The target is a transferase from Bacillales, possibly a single domain of it.

Target sequence: MIYNFEGQKPDVHESVYLAPNTYIIGNVKLEADVSIWFNSVLRGDNDSIKIGTGTNVQEGTMIHVDEGYPVTIGQNVTIGHNCVIHGCTIEDGALIGMGAIILNGAQIKAGAVIAAGAVVGENKVIEGNMLAAGVPARTLKPVQEELQERILGGAEFYRKNALKFRRAGIL

Starting nanobody, numbered sequentially along its chain: QVQLQESGGGLVQAGGSLRLSCVASGRPISLLVMVWFRQAPGKERKFVAAIQNEDTVYAESVKGRFTISRDNAKNTVHLQMNSLKPEDTAVYYCHSVDLETEQAYWGKGTQVTVSS

Structure prediction before any mutation:
């Protein structure tokens, strides 16, 4: 469901897939081939949410903002199931593992991998192409090329899967 | 499946203390990331604290005043809240993520009211 809020209308590209029971509220921009999966909430009421081309936001993820803390998500990012994405920047090709919590002012640089269940603290910077894990999240090691290729393949899988679900009339 | 039940909320004067508990069933908390969120009236749920094993992280707004801890034998997570302020008034939710099953769970919440 798409809701205007206080004069802010979501800008959703025509190619975007919105699964059932999704909520897109206020100042939200979704670029081409973005997919938002079941039970996800994107609420751009206190600042903006922008999501770049080909990014997938998997089931049950909550994306929210505070004034001065917008959410910017780049291209071909994978946001795993049941994440809490709050007031942060996530750059191109990153993977956010299921159940991760990303807090205000955090920056996840391009190609970084946040392990499942990790908590990235306020204003923390995770450098590009690095794997970070734990509570609080700590950088562990570089992301190997094989994993990078699987992450890009996973984003493509979700783009294709979104087309299948749309063709099946699951709207 | 994991079920979470919060307790220990109530009415307290500013400067006072409360101790919240979250009892988990269905899975040992030693296998989970355990999290406290809070939701003030008319506001969104906000992160408060998390614990995994012995490691903890806190929201900046509660550092030094709140302590998250666990008792594995009782399958319980606690939130010790000291130096409470009216701004801490909220429903406090226990949350967990089970990485093996890829499921997340929420409790029903417990009300904390801090009067001036």
């Amino acid at each position: 469901m798409i809701y205007n809020f206080e004069g802010q209308k979501p800008d959703v590209h025509e190619s975007v897939y919105l699964a059932p029971n999704t909520y897109i509220i206020g100042n939200v921009k979704l670029e081409a081939d973005v997919s938002i999966w079941f039970n996800s909430v994107l609420r751009g009421d206190n600042d903006s949410i922008k999501i770049g081309t080909g990014t997938n936001v998997q089931e049950g993820t909550m994306i929210h903002v505070d004034e001065g803390y917008p959410v910017t998500i780049g291209q071909n990012v994978t946001i795993g199931h049941n994440c809490v994405i709050h007031g942060c920047t996530i750059e191109d090709g990153a993977l956010i593992g299921m159940g991760a919590i990303i807090l205000n002012g955090a920056q996840i640089k391009a190609g970084a991998v946040i392990a499942a269940g990790a908590v990235v603290g306020e204003n923390k910077v995770i450098e590009g192409n690095m794997l970070a894990a734990g509570v609080p999240a700590r950088t562990l090691k570089p992301v190997q090329e094989e994993l990078q290729e699987r992450i890009l393949g996973g984003a493509e899988f979700y783009r294709k899967n979104a087309l299948k679900f749309r063709r099946a009339g699951i709207l | 499946q994991v079920q979470l039940q919060e307790s220990g909320g109530g009415l307290v004067q500013a400067g006072g203390s409360l101790r919240l508990s979250c009892v988990a069933s269905g899975r040992p908390i030693s296998l989970l990331v355990m999290v406290w969120f809070r939701q003030a009236p008319g506001k969104e749920r906000k992160f408060v604290a998390a614990i995994q094993n012995e490691d903890t992280v806190y929201a900046e707004s509660v550092k030094g005043r709140f302590t998250i801890s666990r008792d594995n034998a009782k399958n319980t997570v606690h939130l010790q809240m000291n130096s409470l302020k009216p701004e801490d008034t909220a429903v406090y939710y226990c949350h967990s993520v089970d990485l093996e099953t890829e499921q997340a769970y929420w409790g029903k919440g417990t009300q904390v009211t801090v009067s001036s």

All structures and binding effects described here are computed, not measured.

## Design 1

The swaps Q52R and D55R in CDR2, with D98I in CDR3, give a large predicted loss against the starting baseline. The binder's Gln52 originally rests against target Val135, while its Asp55 grazes Val135 and Arg138 and its Asp98 grazes Met98. The variant cannot be placed reliably. Two new arginines near target Arg138 may cause repulsion, but no swap is tested separately.

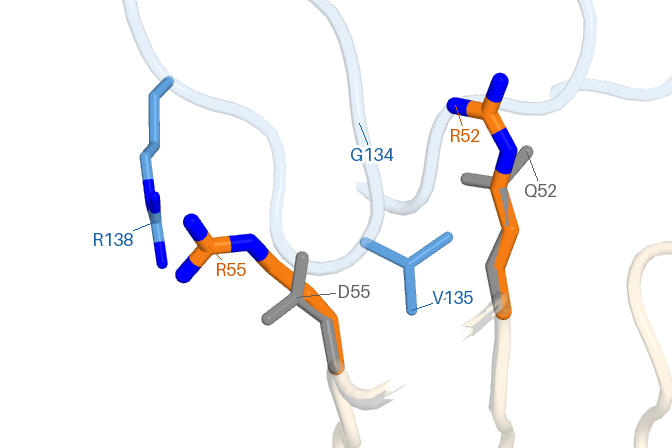
D55R and Q52R are overlaid on the earlier pose, with old side chains gray, new ones orange, and target Gly134, Val135 and Arg138 blue. Each close-up shows one of several predicted models, with close polar atoms joined by dashes; the description keeps to bonds found in a majority of the models.

## Design 2

With D55Y, T56L and E102Q, computed binding goes down sharply. In the baseline, binder Asp55 and Thr56 skim the target around Val135, and binder Glu102 lies against target Met98. The swaps remove two negative charges and add bulk to CDR2, but without a dependable pose the cause stays open.

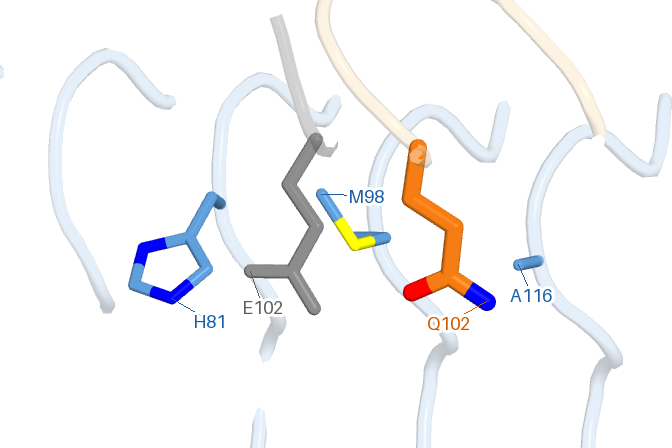
E102Q is shown with target His81, Met98 and Ala116.

## Design 3

D55E alone brings a predicted loss. Binder Asp55 only brushes target Val135 and Arg138, whereas glutamate, one methylene longer, forms a salt bridge with Arg138. The contacts do not explain the loss: an attractive new pairing need not improve the whole design.

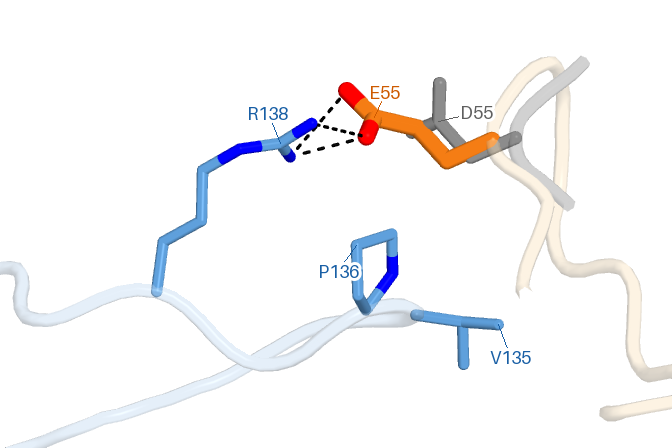
D55E appears beside target Val135, Pro136 and Arg138.

## Design 4

Combining A50Y, L99Q and E102D produces a large predicted loss. The nanobody shifts to a different pose. Its Ala50 sat lightly by target Val119 and Val135, but Tyr50 meets Lys141 and Pro142. Binder positions 99 and 102 leave target Met98: Gln99 makes a backbone hydrogen bond to target Arg138, and Asp102 forms salt bridges with target Lys124 and Arg138. The large tyrosine may not fit the original arrangement, though it is not tested alone.

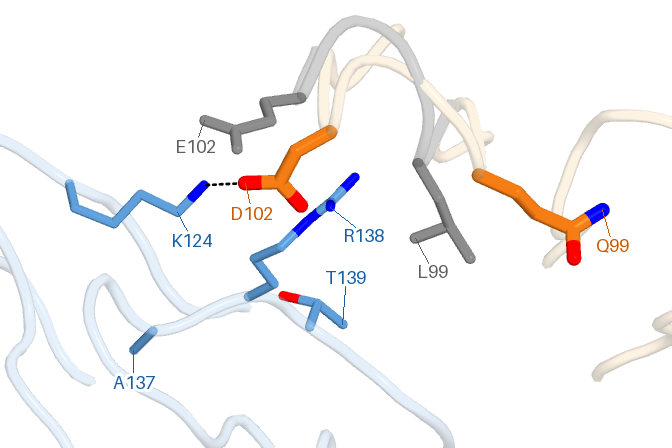
E102D and L99Q are shown near target Lys124 and Arg138, with the old binder overlaid on the new pose.

## Design 5

D55L, T56Y and V57Y send computed binding far down. Binder Val57 normally nestles among target Val119, Val135 and Pro136, which its two neighbours in CDR2 at most brush. No reliable pose emerges for the variant. Three larger side chains may crowd this nonpolar patch.

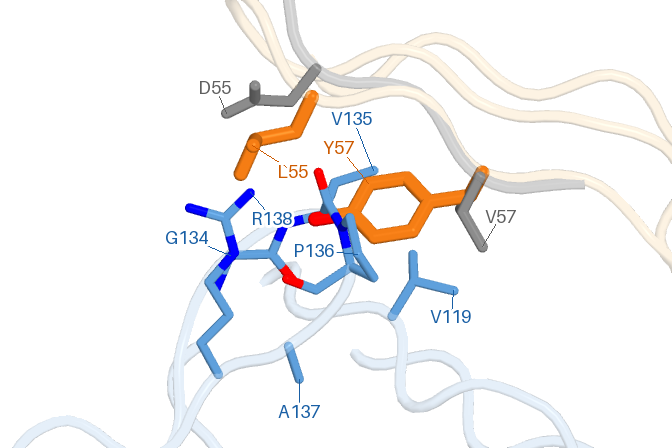
V57Y and D55L are overlaid on the earlier pose near target Val119, Val135, Pro136 and Arg138.

## Design 6

The single CDR3 swap L99T gives a large predicted loss. Binder Leu99 lies against target Met98 and Ala116, and with threonine the placement becomes uncertain. The shorter, more polar side chain may give up hydrophobic contact that this particular baseline needs.

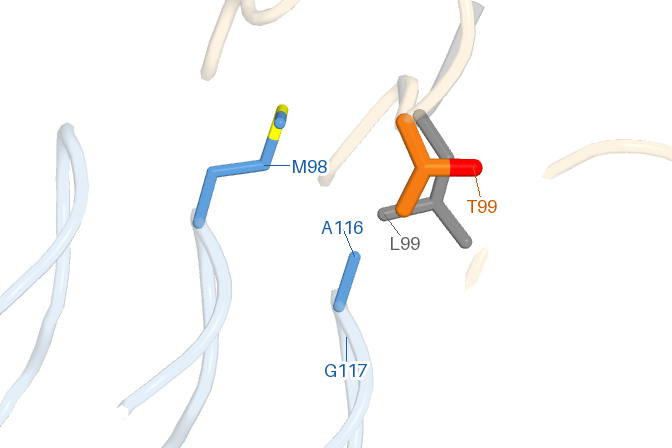
L99T is shown with target Met98, Ala116 and Gly117.

## Design 7

After D55P, T56M and L99F, computed binding falls steeply. The swaps alter both the light CDR2 contacts around target Val135 and the binder's contact with target Met98 and Ala116. Proline restricts the backbone and phenylalanine needs more room than leucine, but there is no trustworthy pose in which to judge either effect.

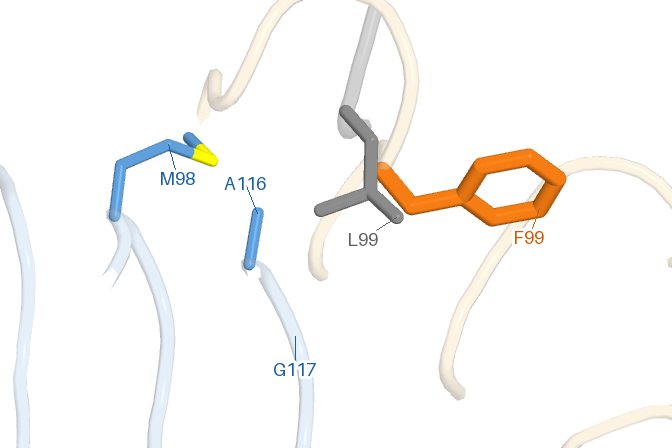
L99F is overlaid on the earlier pose beside target Met98, Ala116 and Gly117.

## Design 8

L31V, T56N and A104V yield a predicted gain, and all three enter the baseline. Binder position 31 in CDR1 has no stable target contact before or after, and position 56 still skims target Val135 and Pro136. In CDR3, Val104 meets target Asn82 as alanine did. Its two extra methyl groups may fill that space better, although the gain belongs to the set.

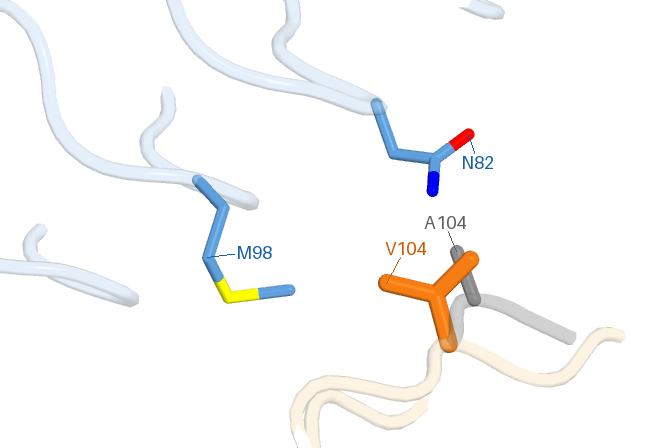
A104V appears with target Asn82 and Met98.

## Design 9

With V57L, A59S and L99T, computed binding goes up, making this the new baseline. Each position keeps its target partners: Val119 and Pro136 for Leu57, a light touch on Glu122 for Ser59, and Ala116 for Thr99. Elsewhere, binder Val33 gains contact with target Gly117, and binder Glu60 loses its backbone hydrogen bond to Glu122.

Recall that L99T was very costly in design 6. Here Leu99 already lacks its firm contact with target Met98, so there may be less to lose, or the accompanying swaps may compensate. A swap's effect depends on the sequence around it.

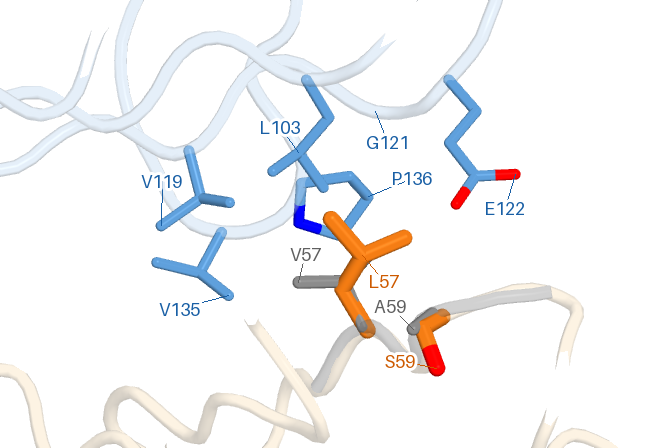
V57L and A59S are shown with target Val119, Glu122, Val135 and Pro136.

## Design 10

V35M, A50I and D55E cause a large predicted loss. Binder Val35 sits against target Ile101, Ala50 lies at the edge of target Val119 and Val135, and Asp55 now forms a salt bridge with target Arg138. All three side chains grow, and the variant has no dependable placement, perhaps because the interface lacks room for them.

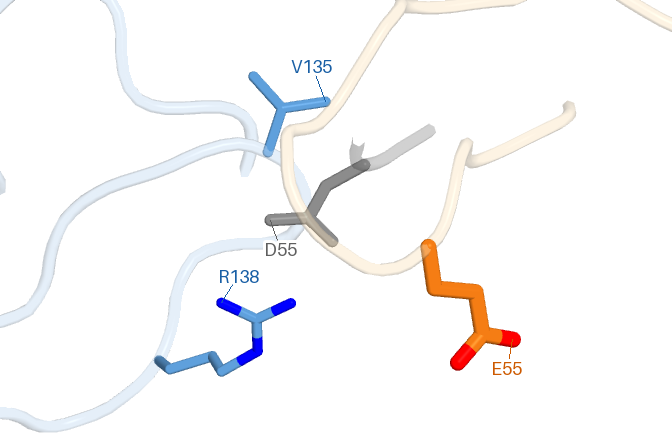
D55E is overlaid on the earlier pose by target Val135 and Arg138.

## Design 11

Under D55E, Q103E and V104S, computed binding drops a long way. The baseline pairs binder Asp55 with target Arg138, Gln103 loosely with target Met98, and Val104 with target Asn82; the variant's pose is uncertain. D55E was unfavorable alone earlier, and adding charge while removing nonpolar surface in CDR3 may compound it.

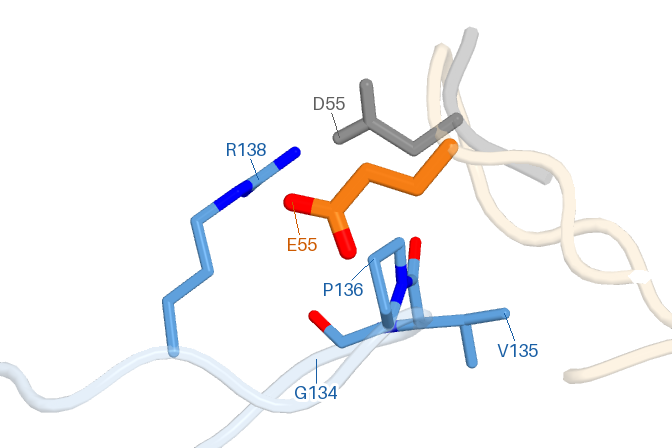
D55E is overlaid on the earlier pose among target Gly134, Val135, Pro136 and Arg138.

## Design 12

T101A gives a predicted gain and joins the baseline. Neither threonine nor alanine at this CDR3 position touches the target consistently, so contacts do not explain the result. An indirect effect on loop shape is possible.

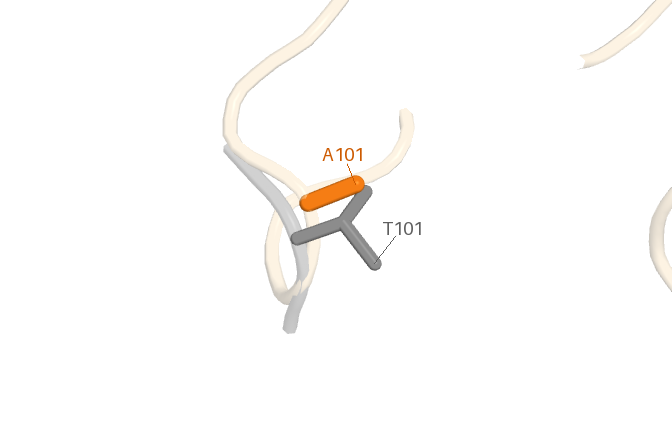
T101A is shown with no target residue close enough to draw.

## Design 13

V104I lowers computed binding. Both binder side chains rest against target Asn82, so isoleucine's extra carbon finds no new partner. Valine may already fill the available space.

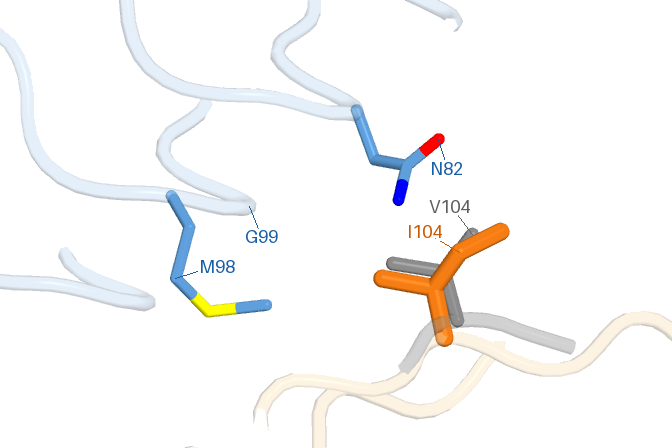
V104I appears beside target Asn82, Met98 and Gly99.

## Design 14

Together, D55I, V97S and E102G bring a large predicted loss. Binder Asp55 gives up the charge that pairs with target Arg138, Val97 turns polar where it covered target Met98 and Gly99, and Glu102 loses the side chain that brushed Met98. The variant cannot be positioned with confidence. Reduced hydrophobic contact and a more flexible CDR3 are both plausible causes.

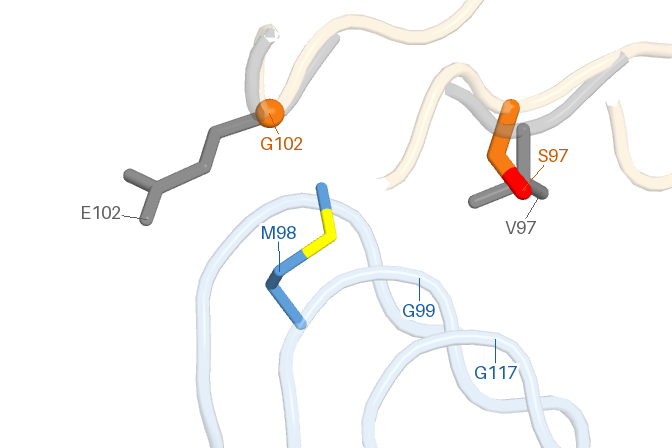
V97S and E102G are overlaid on the earlier pose near target Met98, Gly99 and Gly117.

## Design 15

N56A leaves computed binding essentially unchanged, and the baseline keeps Asn56. Either binder side chain only skims target Val135 and Pro136, suggesting that the amide contributes little.

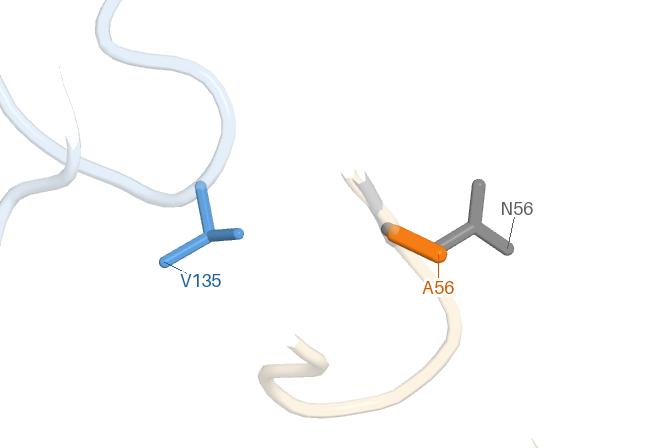
N56A is shown next to target Val135.

## Design 16

D55T is predicted to be about neutral, so Asp55 stays. The binder trades its salt bridge with target Arg138 for a hydrogen bond to the backbone of target Val135. Since the longer glutamate fared worse in design 3 despite its salt bridge, a short polar side chain may matter more here than charge.

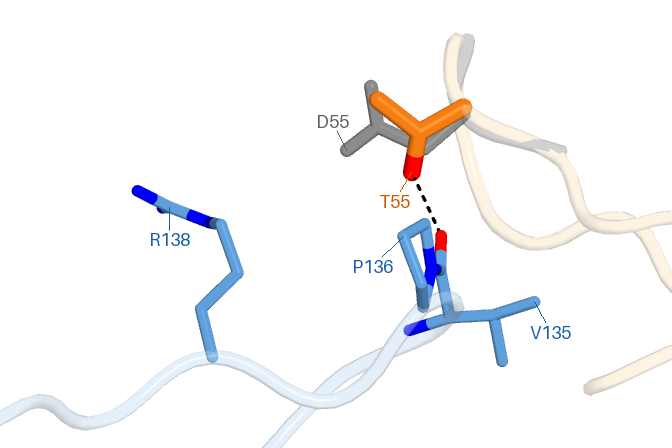
D55T appears with target Val135, Pro136 and Arg138.

## Design 17

V33L, L57F and S59N lead to a large predicted loss. In the baseline, binder Val33 lies against target Gly117, Leu57 against target Val119 and Pro136, and Ser59 just reaches target Glu122. No reliable pose is found with the larger residues. Glycine allows a close approach to the target backbone, so extra bulk there, or a ring at binder position 57, may force the surfaces apart.

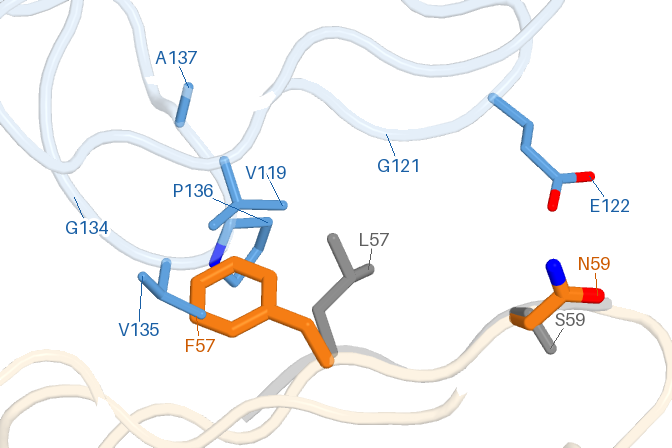
L57F and S59N are overlaid on the earlier pose near target Val119, Glu122, Val135 and Pro136.

## What the predictions favor

The best overall is design 12, a large predicted gain over the start, with a confidently modelled interface. It carries L31V, T56N, V57L, A59S, L99T, T101A and A104V.

Final sequence: QVQLQESGGGLVQAGGSLRLSCVASGRPISVLVMVWFRQAPGKERKFVAAIQNEDNLYSESVKGRFTISRDNAKNTVHLQMNSLKPEDTAVYYCHSVDTEAEQVYWGKGTQVTVSS

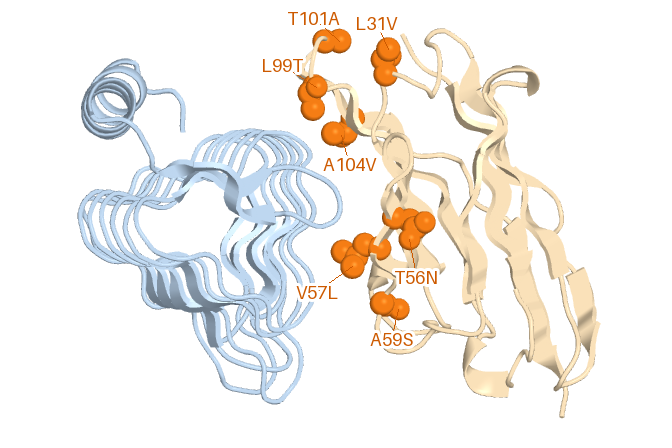
The final complex shows the target in pale blue, the binder in pale orange, and side chains that differ from the start as orange spheres.

The predictions favor a mostly nonpolar binding face. The binder's framework Phe37 covers target Val84 and Ile101, and its Phe47 covers Leu103 and Val119. Modest aliphatic side chains suit the loops: binder Val33 on target Gly117, Val35 on Ile101, Leu57 on Val119 and Pro136, Val97 on Met98 and Gly99, and Val104 on Asn82. Binder Thr99 suits target Ala116 in the improved sequence, though not in the starting one.

Polar residues complete the modelled interface. Binder Lys46 forms a salt bridge with target Asp66, and binder Glu44 hydrogen-bonds to target His64 and His86 despite the like charge of Asp66 nearby. Neither is varied, nor are the two phenylalanines, so their importance is inferred from structure. Binder Gln52 and Glu60 rest against target Val135 and Glu122, respectively. Binder position 55 accepts a short polar residue, aspartate or threonine, and alanine is preferred to threonine at 101.

The predictions argue against glutamate at binder position 55 and isoleucine at 104. With less certainty, because those swaps come in groups, they also discourage arginines near target Arg138, aromatic rings at binder position 57, serine at 97 or 104, and added bulk at 33, 35 or 50.